The target is a bacterial BrnT family toxin.

Target sequence: MNGSRQLHFEWDAGKALSNVHKHGVAFTLAASVFRDPRIQTMFDEDHSNGEERWIASGLAANGMLLVVVYTWTEVDPINVNVRIISARKATAAEEDAYEDSL

Starting antibody Fv, numbered sequentially along each chain: VH: QVQLVESGGGVVRPGRSLRLSCAASGFTVRNYRMNWVRQAPGKGLEWVAYIRRKKNKTYYRDSVKGRFTISRDDSKNTLYLQMNSLRTEDTAVYYCARYGYNGEDSSGNFVYDFVWGLGTTVTVSS VL: DIVMTQSPLSLSVTPGEPASISCRSSQSLLNPIGDYVADWYLQKPGHSPQLLIYLTSDRASGVPDRFSGSGSGTEYTLKISRVEAEDVGVYYCMQLLKFPLTFGQGTKLEIK

Structure prediction before any mutation:
Amino acid sequence: MNGSRQLHFEWDAGKALSNVHKHGVAFTLAASVFRDPRIQTMFDEDHSNGEERWIASGLAANGMLLVVVYTWTEVDPINVNVRIISARKATAAEEDAYEDSL
Amino acid sequence: QVQLVESGGGVVRPGRSLRLSCAASGFTVRNYRMNWVRQAPGKGLEWVAYIRRKKNKTYYRDSVKGRFTISRDDSKNTLYLQMNSLRTEDTAVYYCARYGYNGEDSSGNFVYDFVWGLGTTVTVSS
Amino acid sequence: DIVMTQSPLSLSVTPGEPASISCRSSQSLLNPIGDYVADWYLQKPGHSPQLLIYLTSDRASGVPDRFSGSGSGTEYTLKISRVEAEDVGVYYCMQLLKFPLTFGQGTKLEIK
Repeated sequence: MNGSRQLHFEWDAGKALSNVHKHGVAFTLAASVFRDPRIQTMFDEDHSNGEERWIASGLAANGMLLVVVYTWTEVDPINVNVRIISARKATAAEEDAYEDSL
Repeated sequence: QVQLVESGGGVVRPGRSLRLSCAASGFTVRNYRMNWVRQAPGKGLEWVAYIRRKKNKTYYRDSVKGRFTISRDDSKNTLYLQMNSLRTEDTAVYYCARYGYNGEDSSGNFVYDFVWGLGTTVTVSS
Repeated sequence: DIVMTQSPLSLSVTPGEPASISCRSSQSLLNPIGDYVADWYLQKPGHSPQLLIYLTSDRASGVPDRFSGSGSGTEYTLKISRVEAEDVGVYYCMQLLKFPLTFGQGTKLEIK
């Protein structure tokens, strides 16, 4: 597949509002992390119940490093549904891990 | 408007030093990975050094390690390259380059790329 | 270091004709979410580099649709469907996957 995957973001509106109140991060901002070429991902085995749940770290459009919890569902060879569950600012240790993994 | 303007280039003899400056506007230098990239006359682009976001951790290509120092001054929003023990092979146009989020494309996709400065010329000759 | 190898290193094209530039990386440029992290830049004479294509195939803002990119794994291609006089310059592929960031040698495009 020659660089053609498309990500379609979705989320529960109530969780998006709650996330802004709890963490100060809009899910629209969190979506920008998935365009960071150096995005880091980890499978969340403890919370994957019938769907793939993942944790991403990456640079958001506002320059913050975010940690984003999401699900990854391949609809067809080109289209992926990404449901954002939560997003928060990375801790200093998480920032160091991201920056130093290069 | 994001802008990067380099200065401090010139003609020097081998073994001498120069300090390049890159004045930034439209963004905060500390929040981005900042780089120096050079281009020798008639040659391609060559990454030289970068400084990490928010910390003073630095990285260098092997051929300049120990001779060049990248730094930034957050109060002046300015990136620097201190070049010591210059050699003729250091002759190049030096670009300051910001890496990170750089807006959206016409399809609304977030773009992460380099924003390049105008370049400043360093000539090292006897 | 990831080595980026371009071919051809120079290209002379009649206006209105297509052009194609290849870039090979010494390792896959695949990132964790399935994107191939290769960019294409054009450096016009006397200017700094300008982004044309990012993430292998996405056109930067203001880039005409006669420019297209493709690739996967270790092989990447920039195509110009109809070369125009303003397209003269040196084209670079670049990998953004790992530091140190590395560039291809450049492809000089000239008009016949």

All structures and outcomes here are computed predictions, not experimental measurements.

## Step 1: VH 52 and VL 31

Q: How does the starting design fare with VH R52K in CDR-H2 and VL N31Y in CDR-L1?

A: The calculation strongly disfavors the pair, so the start remains the working design. VH R52 forms a salt bridge with target D96 and rests against target E99, while VL N31 hydrogen-bonds to the backbone of target P37. The variant cannot be placed reliably, leaving the cause unresolved.

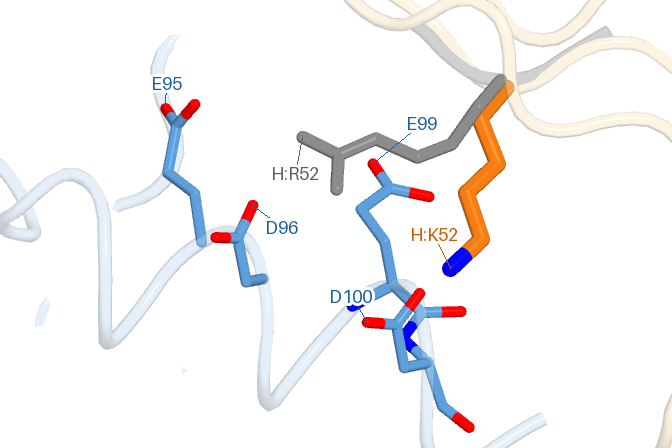
VH R52K overlaid on the earlier pose, with the old side chain gray, the new one orange and target E95, D96, E99 and D100 blue. Here and below, any dashes link polar atoms that lie close in one sampled model; some don't hold up in repeat predictions, and the text doesn't count them.

## Step 2: VL 58 and 101

Q: What follows from VL D58S in CDR-L2 and VL L101R in CDR-L3?

A: They are strongly disfavored and are dropped. VL D58 pairs with target R35, whereas VL L101 has no consistent partner. Losing the acid is a plausible cause, but the variant yields no trustworthy complex to inspect.

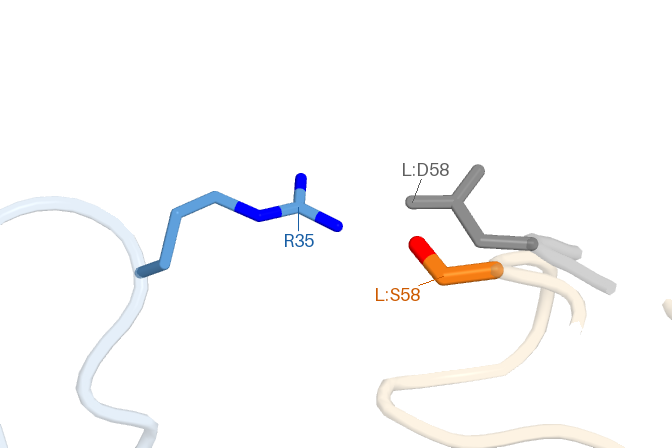
VL D58S overlaid on the earlier pose, beside target R35.

## Step 3: VH 57 and VL 54

Q: What about VH K57R in CDR-H2 with the framework edit VL Y54N?

A: The calculation favors this pair, and both enter the working design. VH R57 keeps the salt bridge to target D100, and VL N54 keeps the hydrogen bond to target R35. Elsewhere, VH D105 now pairs with target R35, and VL Y36 and L55 reach target G3 and S4, though VH F110 leaves target A61. The added contacts may explain the gain, which cannot be assigned to either edit.

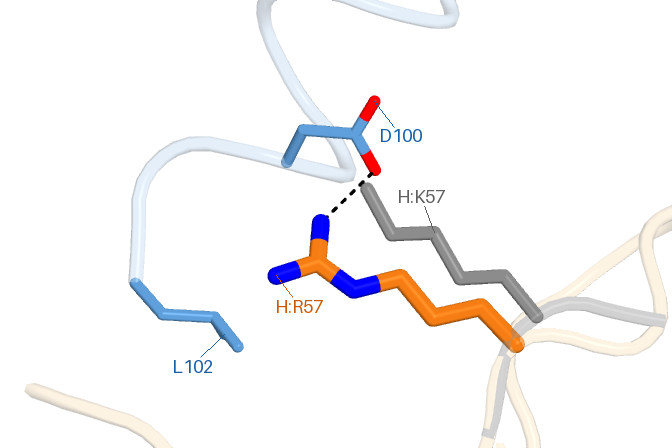
VH K57R with target D100 and L102.

## Step 4: VL 36 and 97

Q: What is the effect of shrinking two side chains, with VL Y36V in CDR-L1 and VL L97G in CDR-L3?

A: The calculation is indifferent, and the working design stands. Valine only grazes target G3, where tyrosine makes fuller contact, and VL 97 scarcely reaches target R38 in either form. Both side chains appear peripheral.

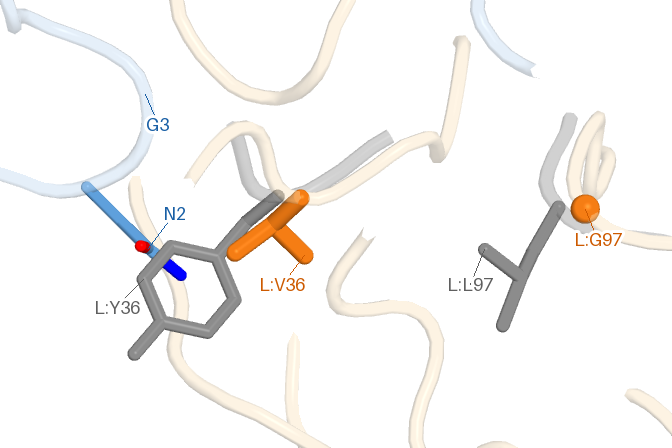
VL Y36V and L97G with target N2 and G3.

## Step 5: VH 55 and VL 32

Q: How do VH K55N in CDR-H2 and VL P32W in CDR-L1 fare?

A: The pair is heavily disfavored and is set aside. VH N55 loses lysine's salt bridge to target D96. VL W32 lies against target Q40 and T41 instead of I39 and T41, and the VL L55 backbone loses its hydrogen bond to target S4. Replacing a rigid proline with a bulky ring may unsettle the loop, although the lost charge could also matter.

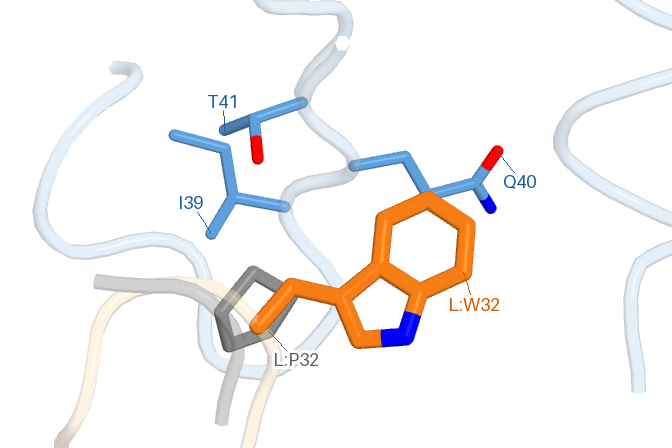
VL P32W with target I39, Q40 and T41.

## Step 6: VH 53 and 112

Q: What happens with VH R53L in CDR-H2 and VH Y112K in CDR-H3?

A: The calculation strongly disfavors them, and neither is kept. VH R53 forms salt bridges with target E95 and E99. VH Y112 nestles against target R35, D36, P37 and L59 and hydrogen-bonds to the target backbone at S32 and L59. Flexible, charged lysine is probably a poor substitute for that ring, but no dependable pose emerges, and either edit could be responsible.

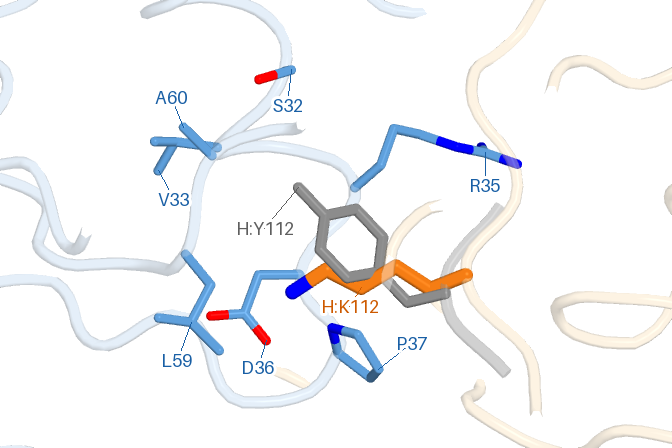
VH Y112K with target S32, V33, R35, D36, P37, L59 and A60.

## Step 7: VH 52 and 110

Q: How do VH R52Y in CDR-H2 and VH F110A in CDR-H3 compare with the working design?

A: They come out about level and are not adopted. VH Y52 still touches target E99 but gives up salt bridges to target D96 and D100. VH A110 still meets target S32 and R35, without its backbone hydrogen bond to the latter. Unless the edits offset each other, neither those bridges nor the phenyl ring seems essential.

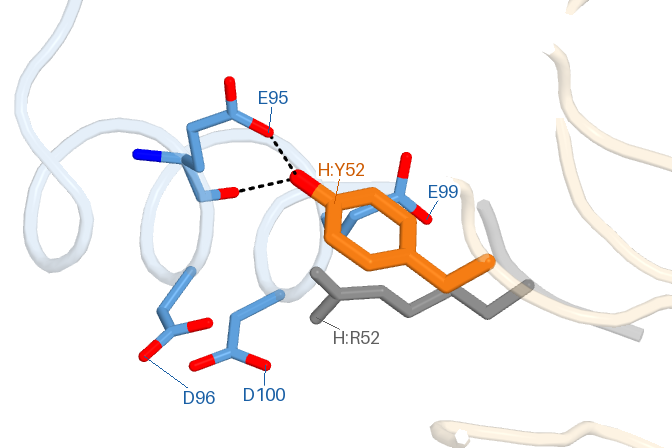
VH R52Y with target E95, D96, E99 and D100.

## Step 8: VH 52

Q: What does the CDR-H2 edit VH R52N do alone?

A: It is strongly favored by the calculation and joins the working design. Asparagine stays against target E99 and loses the bridges to target D96 and D100. Its neighbors rearrange: VH N56 and R57 engage target D96 as VH K55 lets go, and VH R33 meets target L59 and escapes the like charge of target R38. A small neutral residue may relieve crowding in this very basic loop, which lysine and bulky tyrosine would do less well.

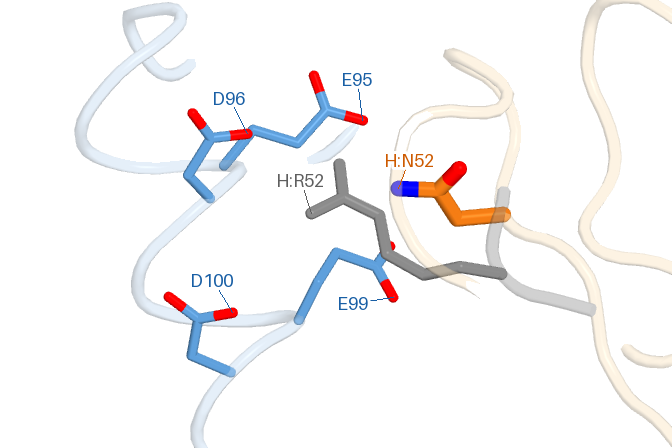
VH R52N with target E95, D96, E99 and D100.

## Step 9: VL 33 and 37

Q: What comes of enlarging two CDR-L1 residues through VL I33Y and V37I?

A: This variant is sharply disfavored and is discarded. VL I33 fits against hydrophobic target F34, I39 and W72, and VL V37 against target P37. These sites may lack room for larger groups, though the variant's placement is too uncertain to show a clash.

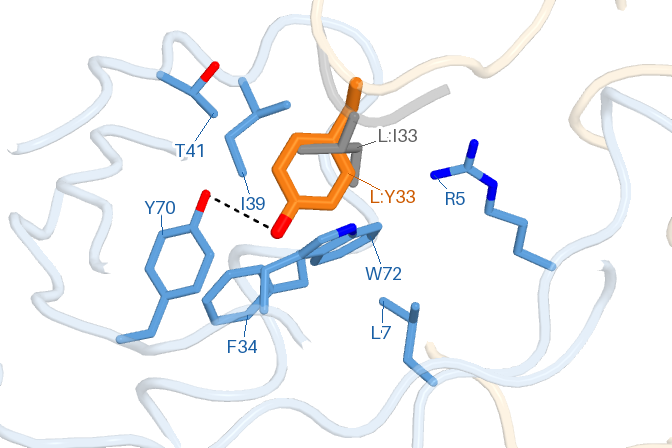
VL I33Y with target residues including F34, I39 and W72.

## Step 10: VH 32 and 56

Q: How does the calculation treat VH Y32N in CDR-H1 and VH N56D in CDR-H2?

A: It shows no clear preference, so nothing is carried forward. VH 32 loses a marginal contact with target A61, and VH 56 trades a hydrogen bond to target D96 for an encounter between like charges. New packing elsewhere, on target P37, I39 and L59, may offset the expected repulsion.

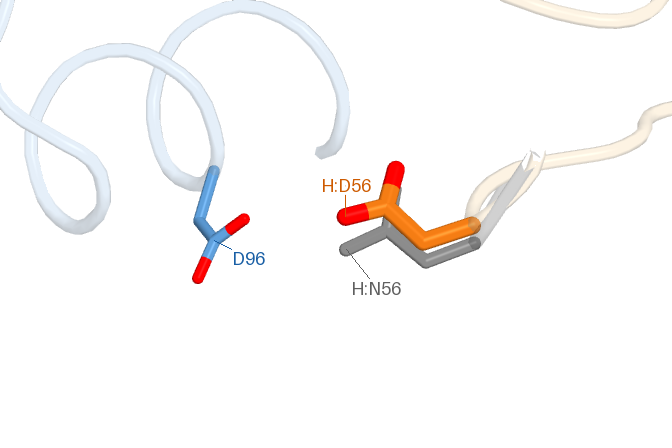
VH N56D with target D96.

## Step 11: VH 53 and 99

Q: What results from VH R53F in CDR-H2 and VH Y99E in CDR-H3?

A: The pair is favored, and the working design takes both. VH F53 gives up arginine's contacts with target M64 and E95 and only brushes target G63. VH E99 exchanges packing against target P37 for a salt bridge to target R38. Meanwhile, VH Y101 takes over contacts with target S32 and R35 from VH Y112 and hydrogen-bonds to the backbone of target D36. The new charge pair and this rearrangement may outweigh the losses, but neither edit is tested alone.

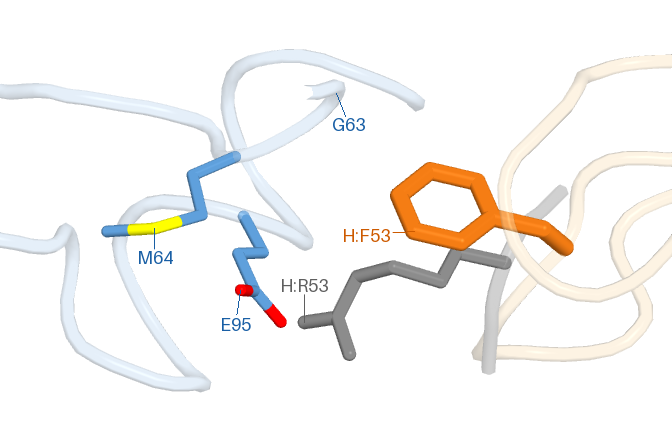
VH R53F with target G63, M64 and E95.

## Step 12: VH 54 and 109

Q: Where do VH K54R in CDR-H2 and VH N109D in CDR-H3 leave the design?

A: They are neither favored nor disfavored, and are left out. VH R54 keeps the bridge to target E95 and adds contacts with target A92 and D96, but VH R57 loses its own bridge to that aspartate, suggesting an even trade. VH D109 lies against target R35 as asparagine does, without forming a salt bridge.

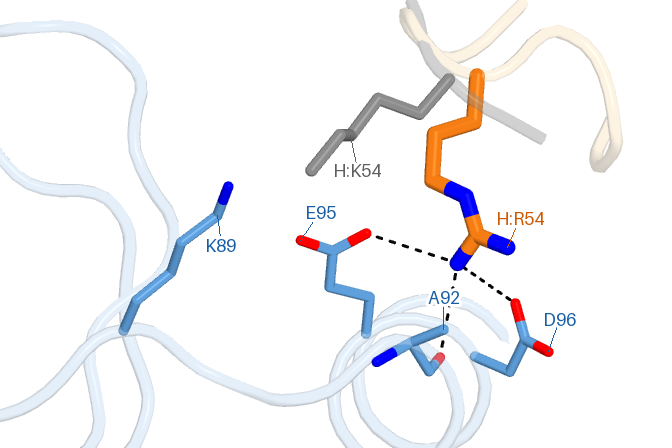
VH K54R with target K89, A92, E95 and D96.

## Step 13: VH 57 and VL 58

Q: What about the charge-preserving edits VH R57K in CDR-H2 and VL D58E in CDR-L2?

A: The result is essentially a tie, and the working design stays. VH K57 keeps contact with target E99 and D100 but loses the bridge to target D96, while VL E58 still pairs with target R35. Charge seems to matter more than exact shape here.

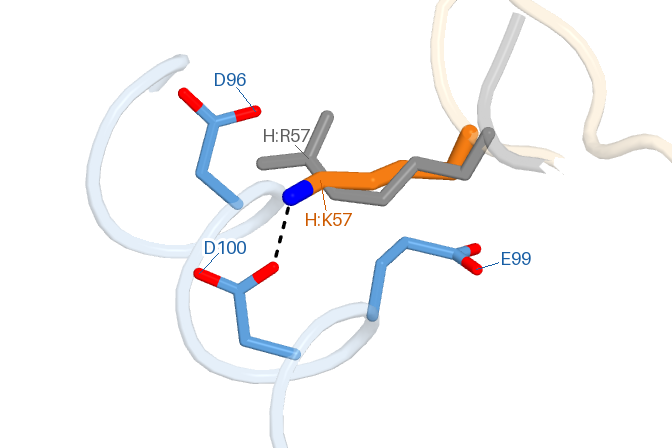
VH R57K with target D96, E99 and D100.

## Step 14: VH 50 and VL 33

Q: How do VH Y50H in CDR-H2 and VL I33V in CDR-L1 perform?

A: The calculation registers little change, and neither is retained. VH H50 loses tyrosine's hydrogen bond to target E99, but VH N52 and Y59 form their own, perhaps compensating. VL V33 loses a backbone hydrogen bond to target R5 yet still meets target F34, I39 and W72, so a smaller branched side chain appears sufficient.

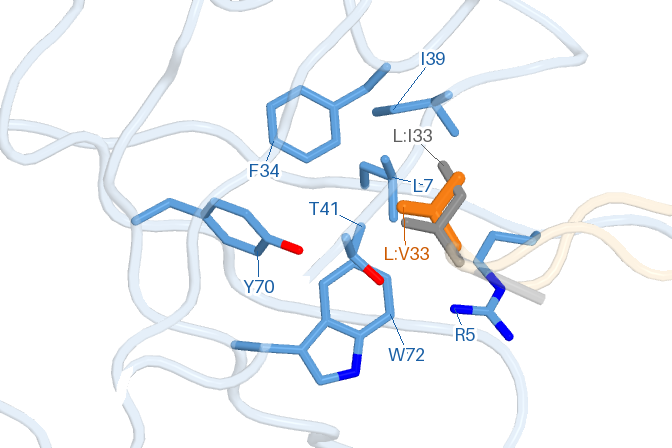
VL I33V with target residues including R5, F34, I39 and W72.

## Step 15: VL 37 and 58

Q: What is the outcome of VL V37L in CDR-L1 with VL D58G in CDR-L2?

A: The calculation strongly disfavors the combination, and it is dropped. VL L37 still rests on target P37, but target R35 loses its salt bridges with both VL 58 and VH D105, and VL P32 parts from target I39. Together with steps 2 and 13, this suggests that VL 58 needs an acid, although enlarging VL 37 also accompanies a large loss in step 9.

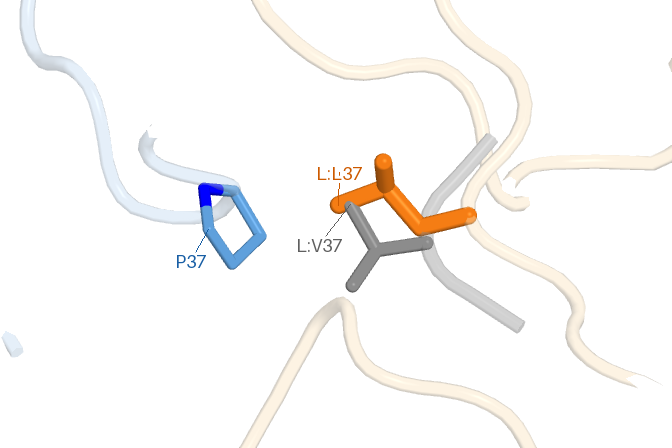
VL V37L with target P37.

## What the target wants

The best design overall, strongly favored over the start, carries VH R52N, R53F, K57R and Y99E with VL Y54N.

Its sequence: VH: QVQLVESGGGVVRPGRSLRLSCAASGFTVRNYRMNWVRQAPGKGLEWVAYINFKKNRTYYRDSVKGRFTISRDDSKNTLYLQMNSLRTEDTAVYYCAREGYNGEDSSGNFVYDFVWGLGTTVTVSS VL: DIVMTQSPLSLSVTPGEPASISCRSSQSLLNPIGDYVADWYLQKPGHSPQLLINLTSDRASGVPDRFSGSGSGTEYTLKISRVEAEDVGVYYCMQLLKFPLTFGQGTKLEIK

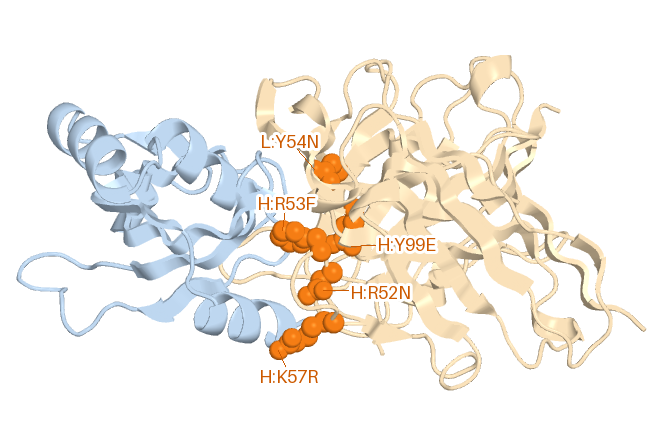
The whole final complex, with the target pale blue, the binder pale orange and side chains that differ from the start as orange spheres.

The predictions favor complementary charge in two regions. Acids at VL 58 and VH 105 face target R35, and one at VH 99 faces target R38. Basic residues at VH 33, 54 and 57 meet the acidic target patch of E95, D96, E99 and D100. More positive charge is not always preferred, however: the only isolated gain comes from replacing arginine with small, neutral asparagine at VH 52.

The favored models also rely on close packing. Tyrosines at VH 101 and 112 cover the target around R35, P37 and L59, with VH Y101 also bonding to its backbone. CDR-L1 supplies a hydrogen-bonding asparagine at VL 31, proline at VL 32, isoleucine or valine at VL 33 against target F34, I39 and W72, and valine at VL 37.

The predictions argue against removing the acid at VL 58, adding bulk at those CDR-L1 positions, or putting lysine at VH 112. Each warning rests on paired edits, so the contribution of any one position remains an inference.